# Shaping a nanobody against an archaeal Nmd3 domain

The target is an Nmd3 N-terminal domain-containing protein from a Candidatus Woesearchaeota archaeon.

Target sequence: MKEGIYSNEGYFEAKLQIRPADKKIIDYALSEITKRKNVFIAKEVKLKTGIDFYITSYRFAVSLARNMKRKFGGEIKISRQLYTQHYLTSKLVYRITVLYRVKKQPL

Starting nanobody: QVQLVETGGGLVQPGGSLRLSCTASGFTFKDHILTWYRQAPGKQRELVAVINPDGKDTNYTDSVRGRFTISRDNTKNMVYLQMNSLKPEDTAVYYCNVIWDDSWGQGTQVTVSS

This is the structural model for those sequences.
């Protein structure tokens, strides 16, 4: 059994946060997810401060963020937060959050 | 202004097929990733399929993989969703979109019922 989160909107393992919502960075992230058949976006949430992608693979989410930093600069923070308790198994279920902060553009 | 018009929905029996079409305008179609979403009654809208600008790479949510095929025609500014082996669980309003935009069309209703 995978160690991810099952919800009404589908299975996911990680939340990738992009701050702020940068069209170029978002397009890159979507293109990379599209190429990887065993990875998908279960849900996206648009915010005033950016966009969150709920991704079905935490390893891919981390790898993608690292590629974004290598390609575009910026900073990454990875954290683990309690999401819920699984009602069938009583197991605690955690959300992996990968924050990518977009590099400030030079003047 | 982004405009999206979905067509091709209807009532179909389980196991049947439908082909959805979406005409898009107000942006440079060939440069963008296109998507299909669906929203069932009382549920949140979910991403179903995605296609890269050149049409070579596609991806799908697990519940439709192997049954649905997204495609695009960049000369006509159209994106399609071929839906085969339809199930009652596929009943929803289907929308096309560009994921970074907040503009939504009217959608097209797909109803799978015996």
């Amino acid at each position: 059994m995978k160690e991810g989160i099952y919800s009404n909107e589908g299975y996911f393992e990680a939340k990738l946060q992009i701050r702020p919502a940068d069209k170029k960075i978002i397009d890159y992230a979507l293109s990379e997810i599209t190429k990887r058949k065993n990875v998908f976006i279960a849900k996206e949430v648009k915010l005033k401060t950016g966009i969150d992608f709920y991704i079905t693979s935490y390893r891919f989410a981390v790898s993608l963020a690292r590629n974004m930093k290598r390609k575009f600069g910026g900073e990454i923070k990875i954290s683990r937060q309690l999401y819920t308790q699984h009602y069938l198994t009583s197991k605690l279920v955690y959300r992996i959050t990968v924050l990518y902060r977009v590099k400030k553009q030079p003047l | 202004q982004v405009q999206l018009v979905e067509t091709g929905g209807g009532l179909v029996q389980p196991g049947g097929s439908l082909r959805l079409s979406c005409t898009a305008s107000g942006f440079t179609f060939k440069d963008h990733i296109l998507t299909w979403y669906r929203q069932a009654p009382g549920k949140q809208r979910e991403l179903v399929a995605v296609i890269n600008p050149d049409g070579k790479d596609t991806n799908y949510t697990d519940s439709v993989r192997g049954r649905f095929t997204i495609s695009r025609d960049n000369t006509k500014n159209m994106v399609y969703l071929q839906m085969n082996s339809l199930k009652p669980e596929d009943t929803a309003v289907y929308y096309c979109n560009v994921i970074w935009d907040d503009s939504w069309g009217q959608g097209t209703q797909v109803t799978v019922s015996s």

Residues are numbered sequentially along each chain, not by an antibody convention. All structures and effects here come from computer prediction, not from measurement.

The nanobody starts with CDR1 against the target's helix at L30 and S31, and CDR2 over the end of that helix and the loop beyond. Its framework meets the target's F40, I41 and E44, while CDR3 reaches K23, L30, E44 and K46. Each step makes one substitution in the template, meaning the best design so far.

## The target's central helix and its flanks

Problem: The binder's N59, in CDR2, hydrogen-bonds to the backbone of the target's I33, R36 and V39 and rests against T34 and F40. Does N59D give better predicted affinity than the template has?

Solution: No, far poorer, and no reliable pose emerges. Asparagine's amide can donate hydrogen bonds to backbone carbonyls. Aspartate cannot, and probably brings an unwelcome charge among them.

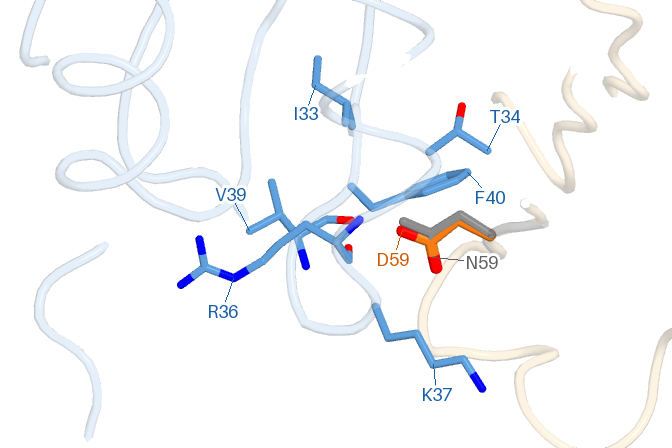
N59D laid onto the template's pose near target I33, R36 and V39, with the old side chain gray, the new one orange and target residues blue. Only one of the repeated predictions is pictured each time, with dashes for its possible hydrogen bonds; the text counts only contacts that most of the models share.

Problem: The binder's D101, in CDR3, makes a backbone hydrogen bond to the target's K46. What is D101L likely to do to binding?

Solution: Likely enhance it, and this becomes the template. The backbone bond remains, and the binder's W100 gains contact with the target's D22. Leucine itself adds no contact, so the cause is unclear, though losing the charge may help the loop settle.

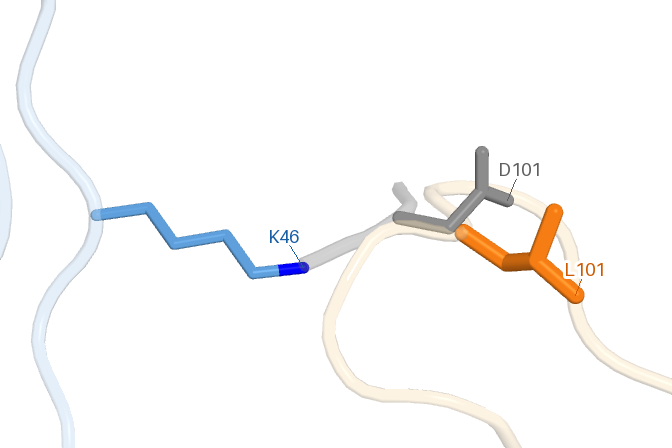
D101L beside the target's K46.

Problem: The binder's V50, in CDR2, lies against the target's T34 and F40. Does V50I disrupt the modelled association?

Solution: No, it promotes it, and the template now includes I50. Isoleucine touches the same residues, and its extra carbon plausibly fills the space more snugly. The gain comes even though the binder's W100 loses the target's D22.

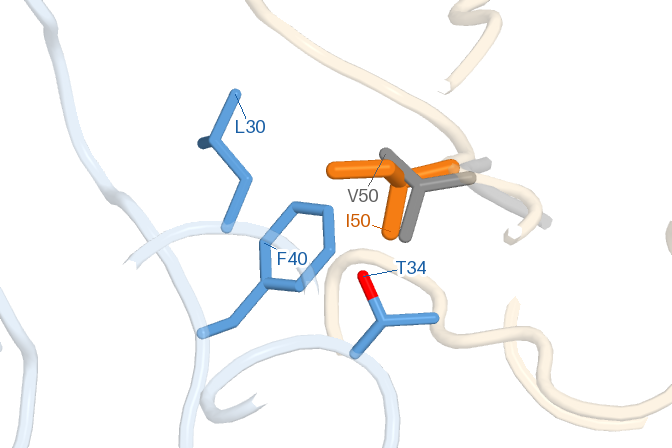
V50I with the target's L30, T34 and F40.

Problem: The binder's I99, in CDR3, sits on the target's L30 and F53, and its backbone hydrogen-bonds to K46. Briefly, I99T and binding?

Solution: Predicted to impair it. Threonine still reaches L30 and F53, but the bond to K46 is gone. A smaller, more polar side chain probably anchors the loop less well on this hydrophobic patch.

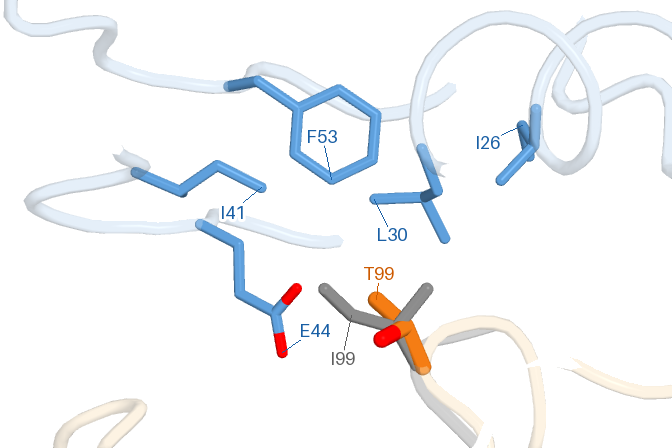
I99T among the target's I26, L30, I41, E44 and F53.

## CDR2 along the helix

Problem: The binder's N52 only grazes the target's T34. Does N52E improve on the template's predicted affinity?

Solution: No, it is far poorer, and the complex cannot be placed with confidence. So light a contact hardly explains this, but a longer, charged side chain may not fit so near the helix.

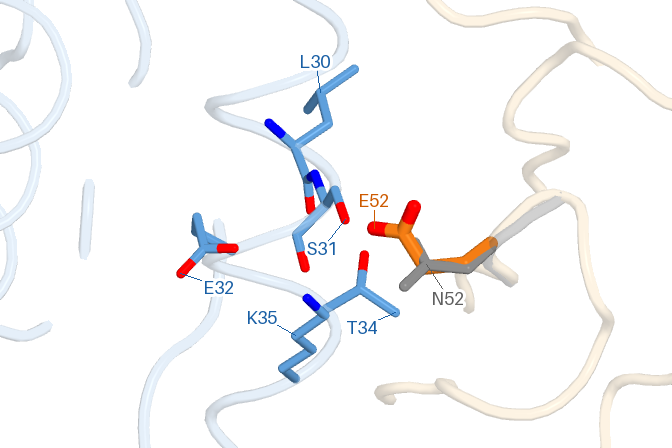
N52E laid onto the template's pose near the target's S31, E32, T34 and K35.

Problem: The binder's D57 lies against the target's K35. What is D57L likely to do to binding?

Solution: Likely diminish it greatly, with no dependable pose. Although aspartate forms no salt bridge here, its negative charge may complement the lysine in a way leucine cannot.

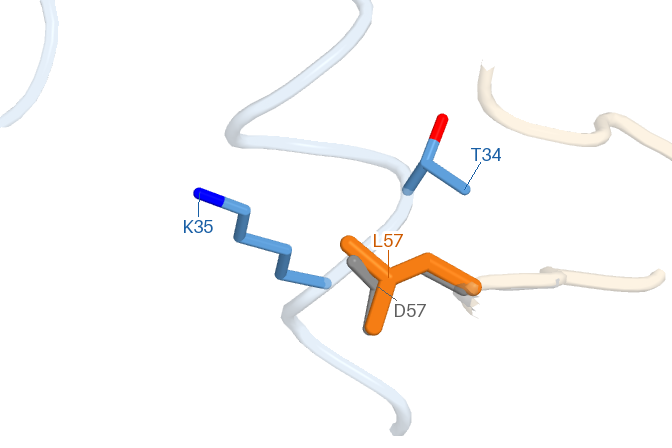
D57L laid onto the template's pose beside the target's T34 and K35.

Problem: The template still has D57 against the target's K35. Does D57R disrupt the association?

Solution: Yes, severely, in the prediction. Arginine touches K35 but brings positive charges close together, and the binder's N59 loses contact with the target's T34. Repulsion is a likely contributor.

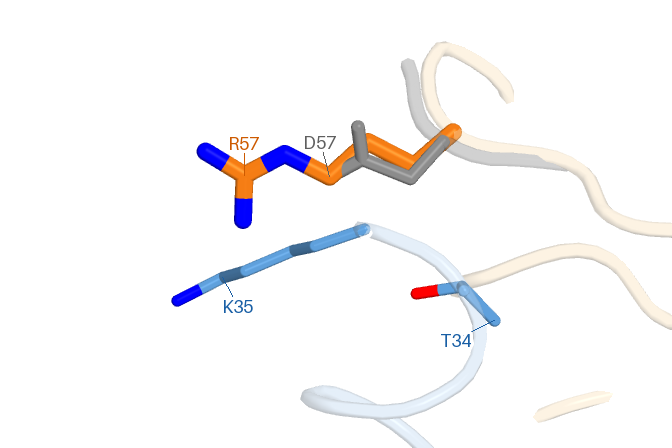
D57R beside the target's T34 and K35.

Problem: The binder's P53 has no consistent contact with the target. Briefly, P53K and binding?

Solution: Predicted to improve it, so K53 joins the template. Lysine forms a salt bridge with the target's D27, which apparently outweighs the like charge of the nearby K23. The binder's D31 backbone also bonds to that K23, and W100 regains the target's D22.

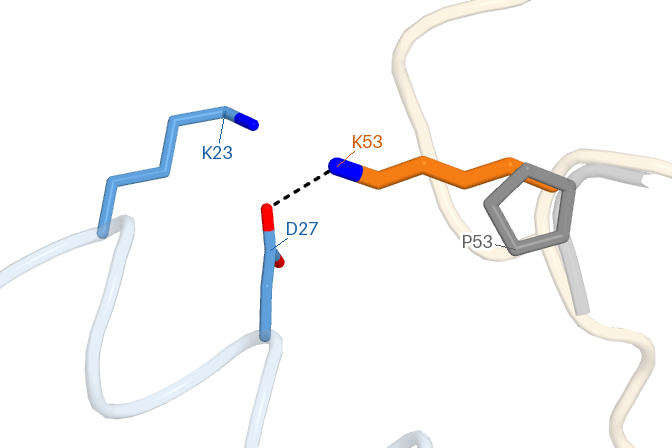
P53K with the target's K23 and D27.

Problem: The binder's I50 rests on the target's T34 and F40. Does I50Y give better predicted affinity?

Solution: No, far poorer. Tyrosine keeps both contacts, touches the target's I41 and hydrogen-bonds to its backbone. However, the binder's I33 shifts from the target's S31 to T34, and the binder's D31 and K53 no longer engage K23. The rigid ring probably pushes the partners out of alignment, at a cost the new contacts cannot repay.

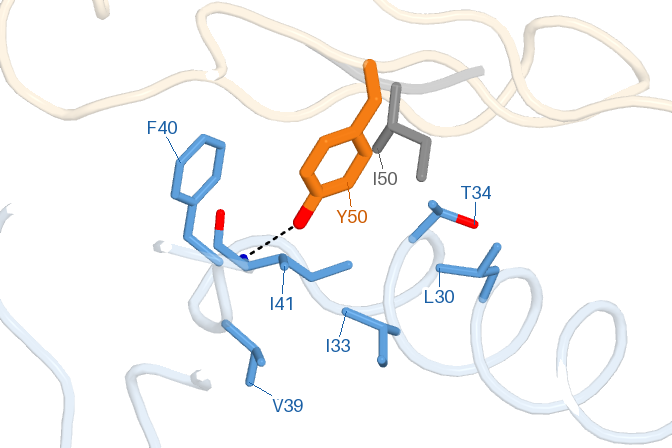
I50Y with the target's T34, F40 and I41.

## CDR3 at the target's K46

Problem: The binder's D102 forms a salt bridge with the target's K46. What is D102N likely to do to binding?

Solution: Likely almost nothing, and the template stays. Asparagine only brushes K46, while the binder's K53 adds close contact with the target's D27. The lost bridge may be worth little, as is common for charge pairs exposed to water.

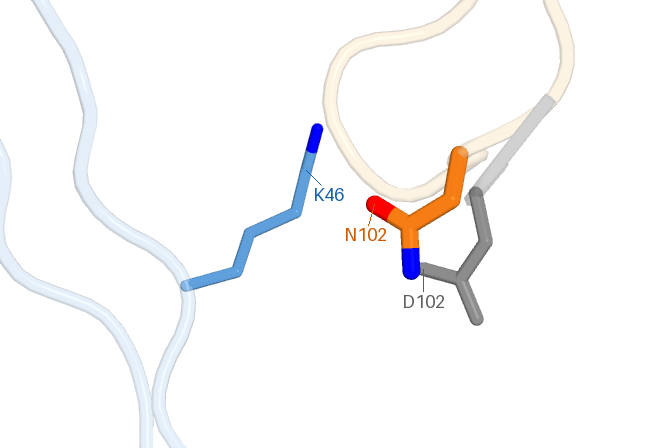
D102N beside the target's K46.

Problem: The binder's L101 bonds to the target's K46 through its backbone. Does L101I disrupt the association?

Solution: No, the modelled association is essentially unaffected, and L101 stays. The backbone bond persists, which suggests that the exact shape of this nonpolar side chain matters little.

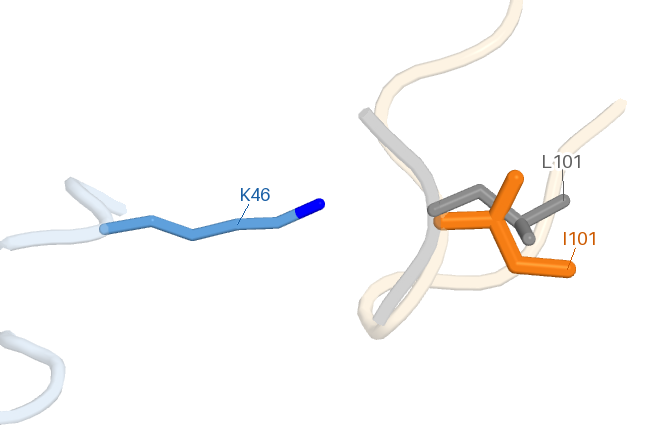
L101I beside the target's K46.

## Around T34, K37 and K46

Problem: The backbone of the binder's T58, in CDR2, hydrogen-bonds to the target's K37. Briefly, T58I and binding?

Solution: Predicted to impair it. The bond disappears, and isoleucine only skims the target's T34 and K37. The larger, nonpolar side chain may shift the backbone, since even a backbone bond depends on how the side chain sits.

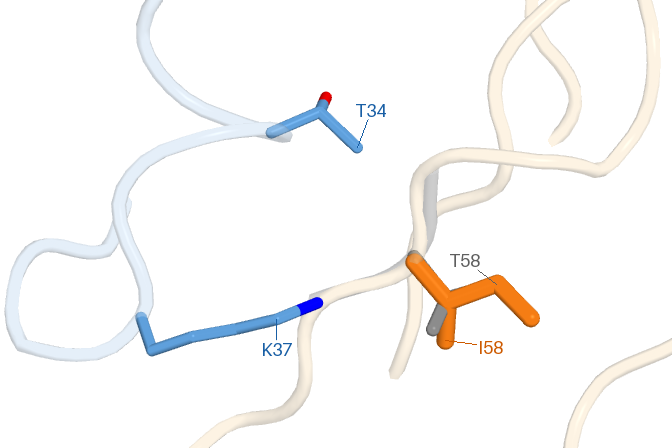
T58I with the target's T34 and K37.

Problem: The binder's D102 remains salt-bridged to the target's K46. Does D102E give better predicted affinity?

Solution: No, about equal, and D102 stays. Glutamate keeps the charge but scarcely reaches K46. As with asparagine, losing the bridge has no clear cost, suggesting it is dispensable.

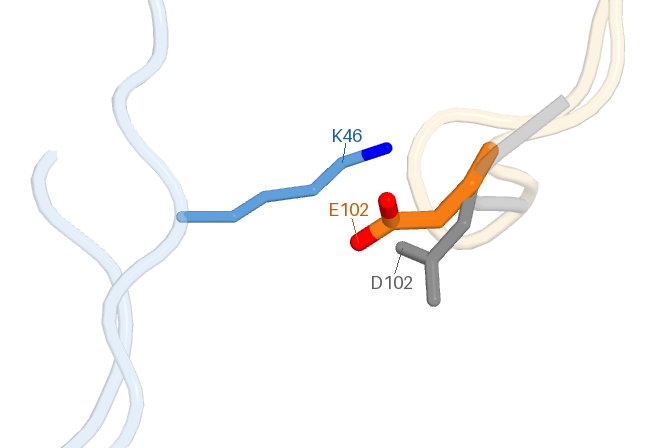
D102E beside the target's K46.

Problem: The binder's I50 still sits against the target's T34 and F40. What is I50R likely to do to binding?

Solution: Likely very little, and I50 stays. Arginine trades F40 for the target's L30, keeps T34 and forms a salt bridge with E44. The binder's N52 bonds to the target's S31 backbone, and I99 reaches the target's I51. Meanwhile the binder's Y37 loses its packing against E44, and its D31 and K53 part from K23. Gains and losses seem to cancel, perhaps because arginine can bend where tyrosine cannot.

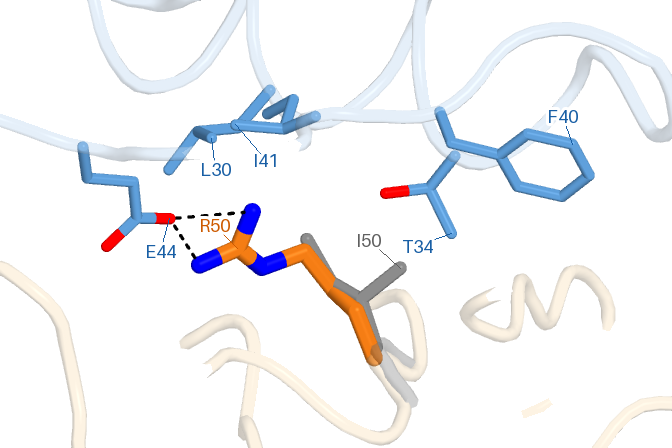
I50R among the target's L30, T34, F40, I41 and E44.

## CDR2 at the end of the helix

Problem: The binder's D57 still touches the target's K35, but the template now carries K53. Does D57L disrupt the association in this setting?

Solution: Yes, predicted binding is weaker, though less drastically than before. Leucine rests on K35, and the binder's I33 loses the target's S31. K53 may help hold the pose, but the acidic residue still seems the better match for K35.

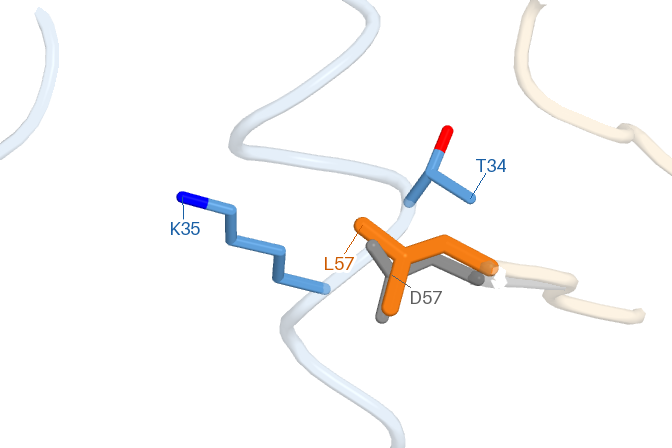
D57L beside the target's T34 and K35.

Problem: The binder's N59 keeps its bonds to the backbone of the target's I33, R36 and V39, and its contacts with T34 and F40. Briefly, N59R and binding?

Solution: Predicted to impair it severely, leaving no trustworthy pose. Arginine can donate hydrogen bonds but is probably too long for this niche. Together with aspartate, it suggests that both size and a neutral amide matter.

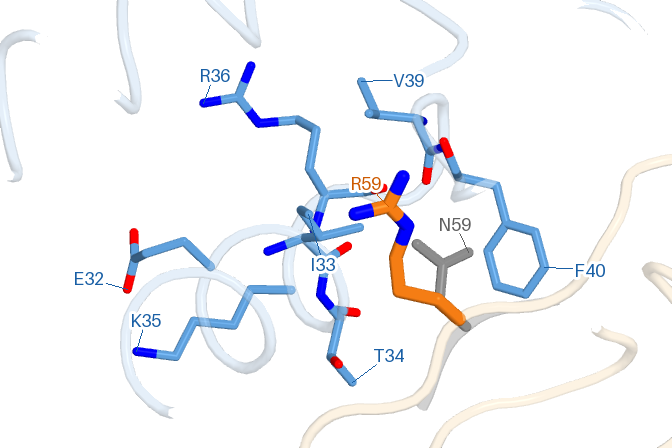
N59R laid onto the template's pose near the target's I33, R36, V39 and F40.

Problem: The binder's I51 makes only a glancing contact with the target's T34. Does I51L give better predicted affinity?

Solution: No, poorer. Leucine has no lasting target contact. The binder's K53 adds close contact with the target's D27, but its D31 loses the bond to K23 and its I33 loses S31. The effect is probably indirect, through the way this residue supports the binding loops.

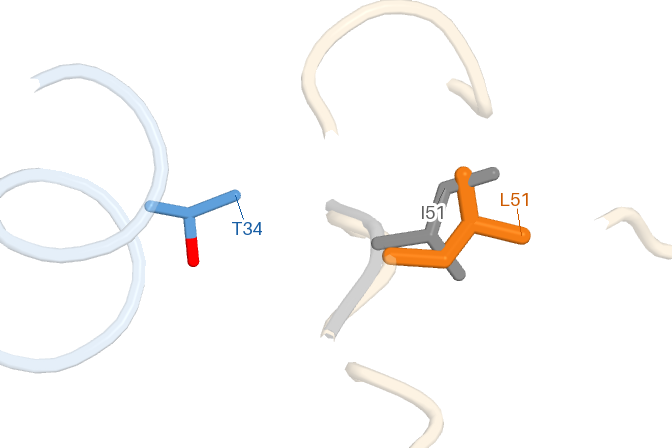
I51L near the target's T34.

## What this target wants

The best design carries V50I, P53K and D101L. It is predicted to bind far better than the starting nanobody, with a confidently modelled interface.

Final sequence: QVQLVETGGGLVQPGGSLRLSCTASGFTFKDHILTWYRQAPGKQRELVAIINKDGKDTNYTDSVRGRFTISRDNTKNMVYLQMNSLKPEDTAVYYCNVIWLDSWGQGTQVTVSS

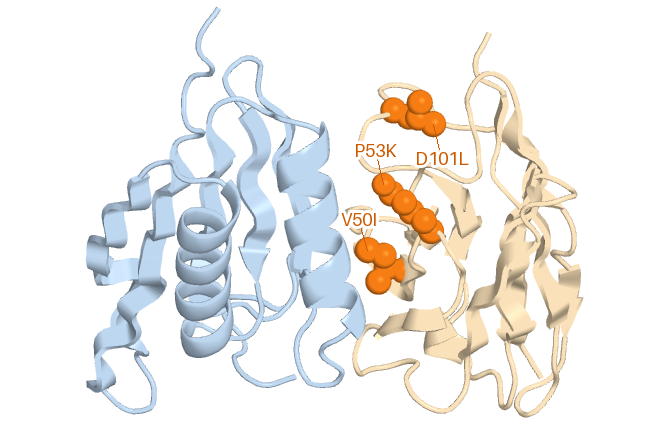
The final complex, with the target pale blue, the binder pale orange and the side chains that differ from the start as orange spheres.

The predictions favor hydrophobic packing at the center: isoleucine at binder position 50 against the target's T34 and F40, and at 99 against L30 and F53. Arginine is tolerated at 50, but tyrosine there and threonine at 99 are best avoided.

In CDR2 they favor precise polar matches: the binder's N59 for the backbone at the helix end, D57 beside the target's K35, T58 for its backbone bond to K37, and K53 for D27. Avoid aspartate or arginine at 59 and leucine or arginine at 57. The binder's I51 and N52 are also best kept, despite their faint contacts.

Near the target's K46 there is more freedom. The predictions favor leucine or isoleucine over aspartate at binder position 101, while aspartate, asparagine and glutamate serve about equally at 102. The binder's H32, I33, Y37, L47, T61, R65 and W100 also contribute contacts, but their side-chain preferences are untested.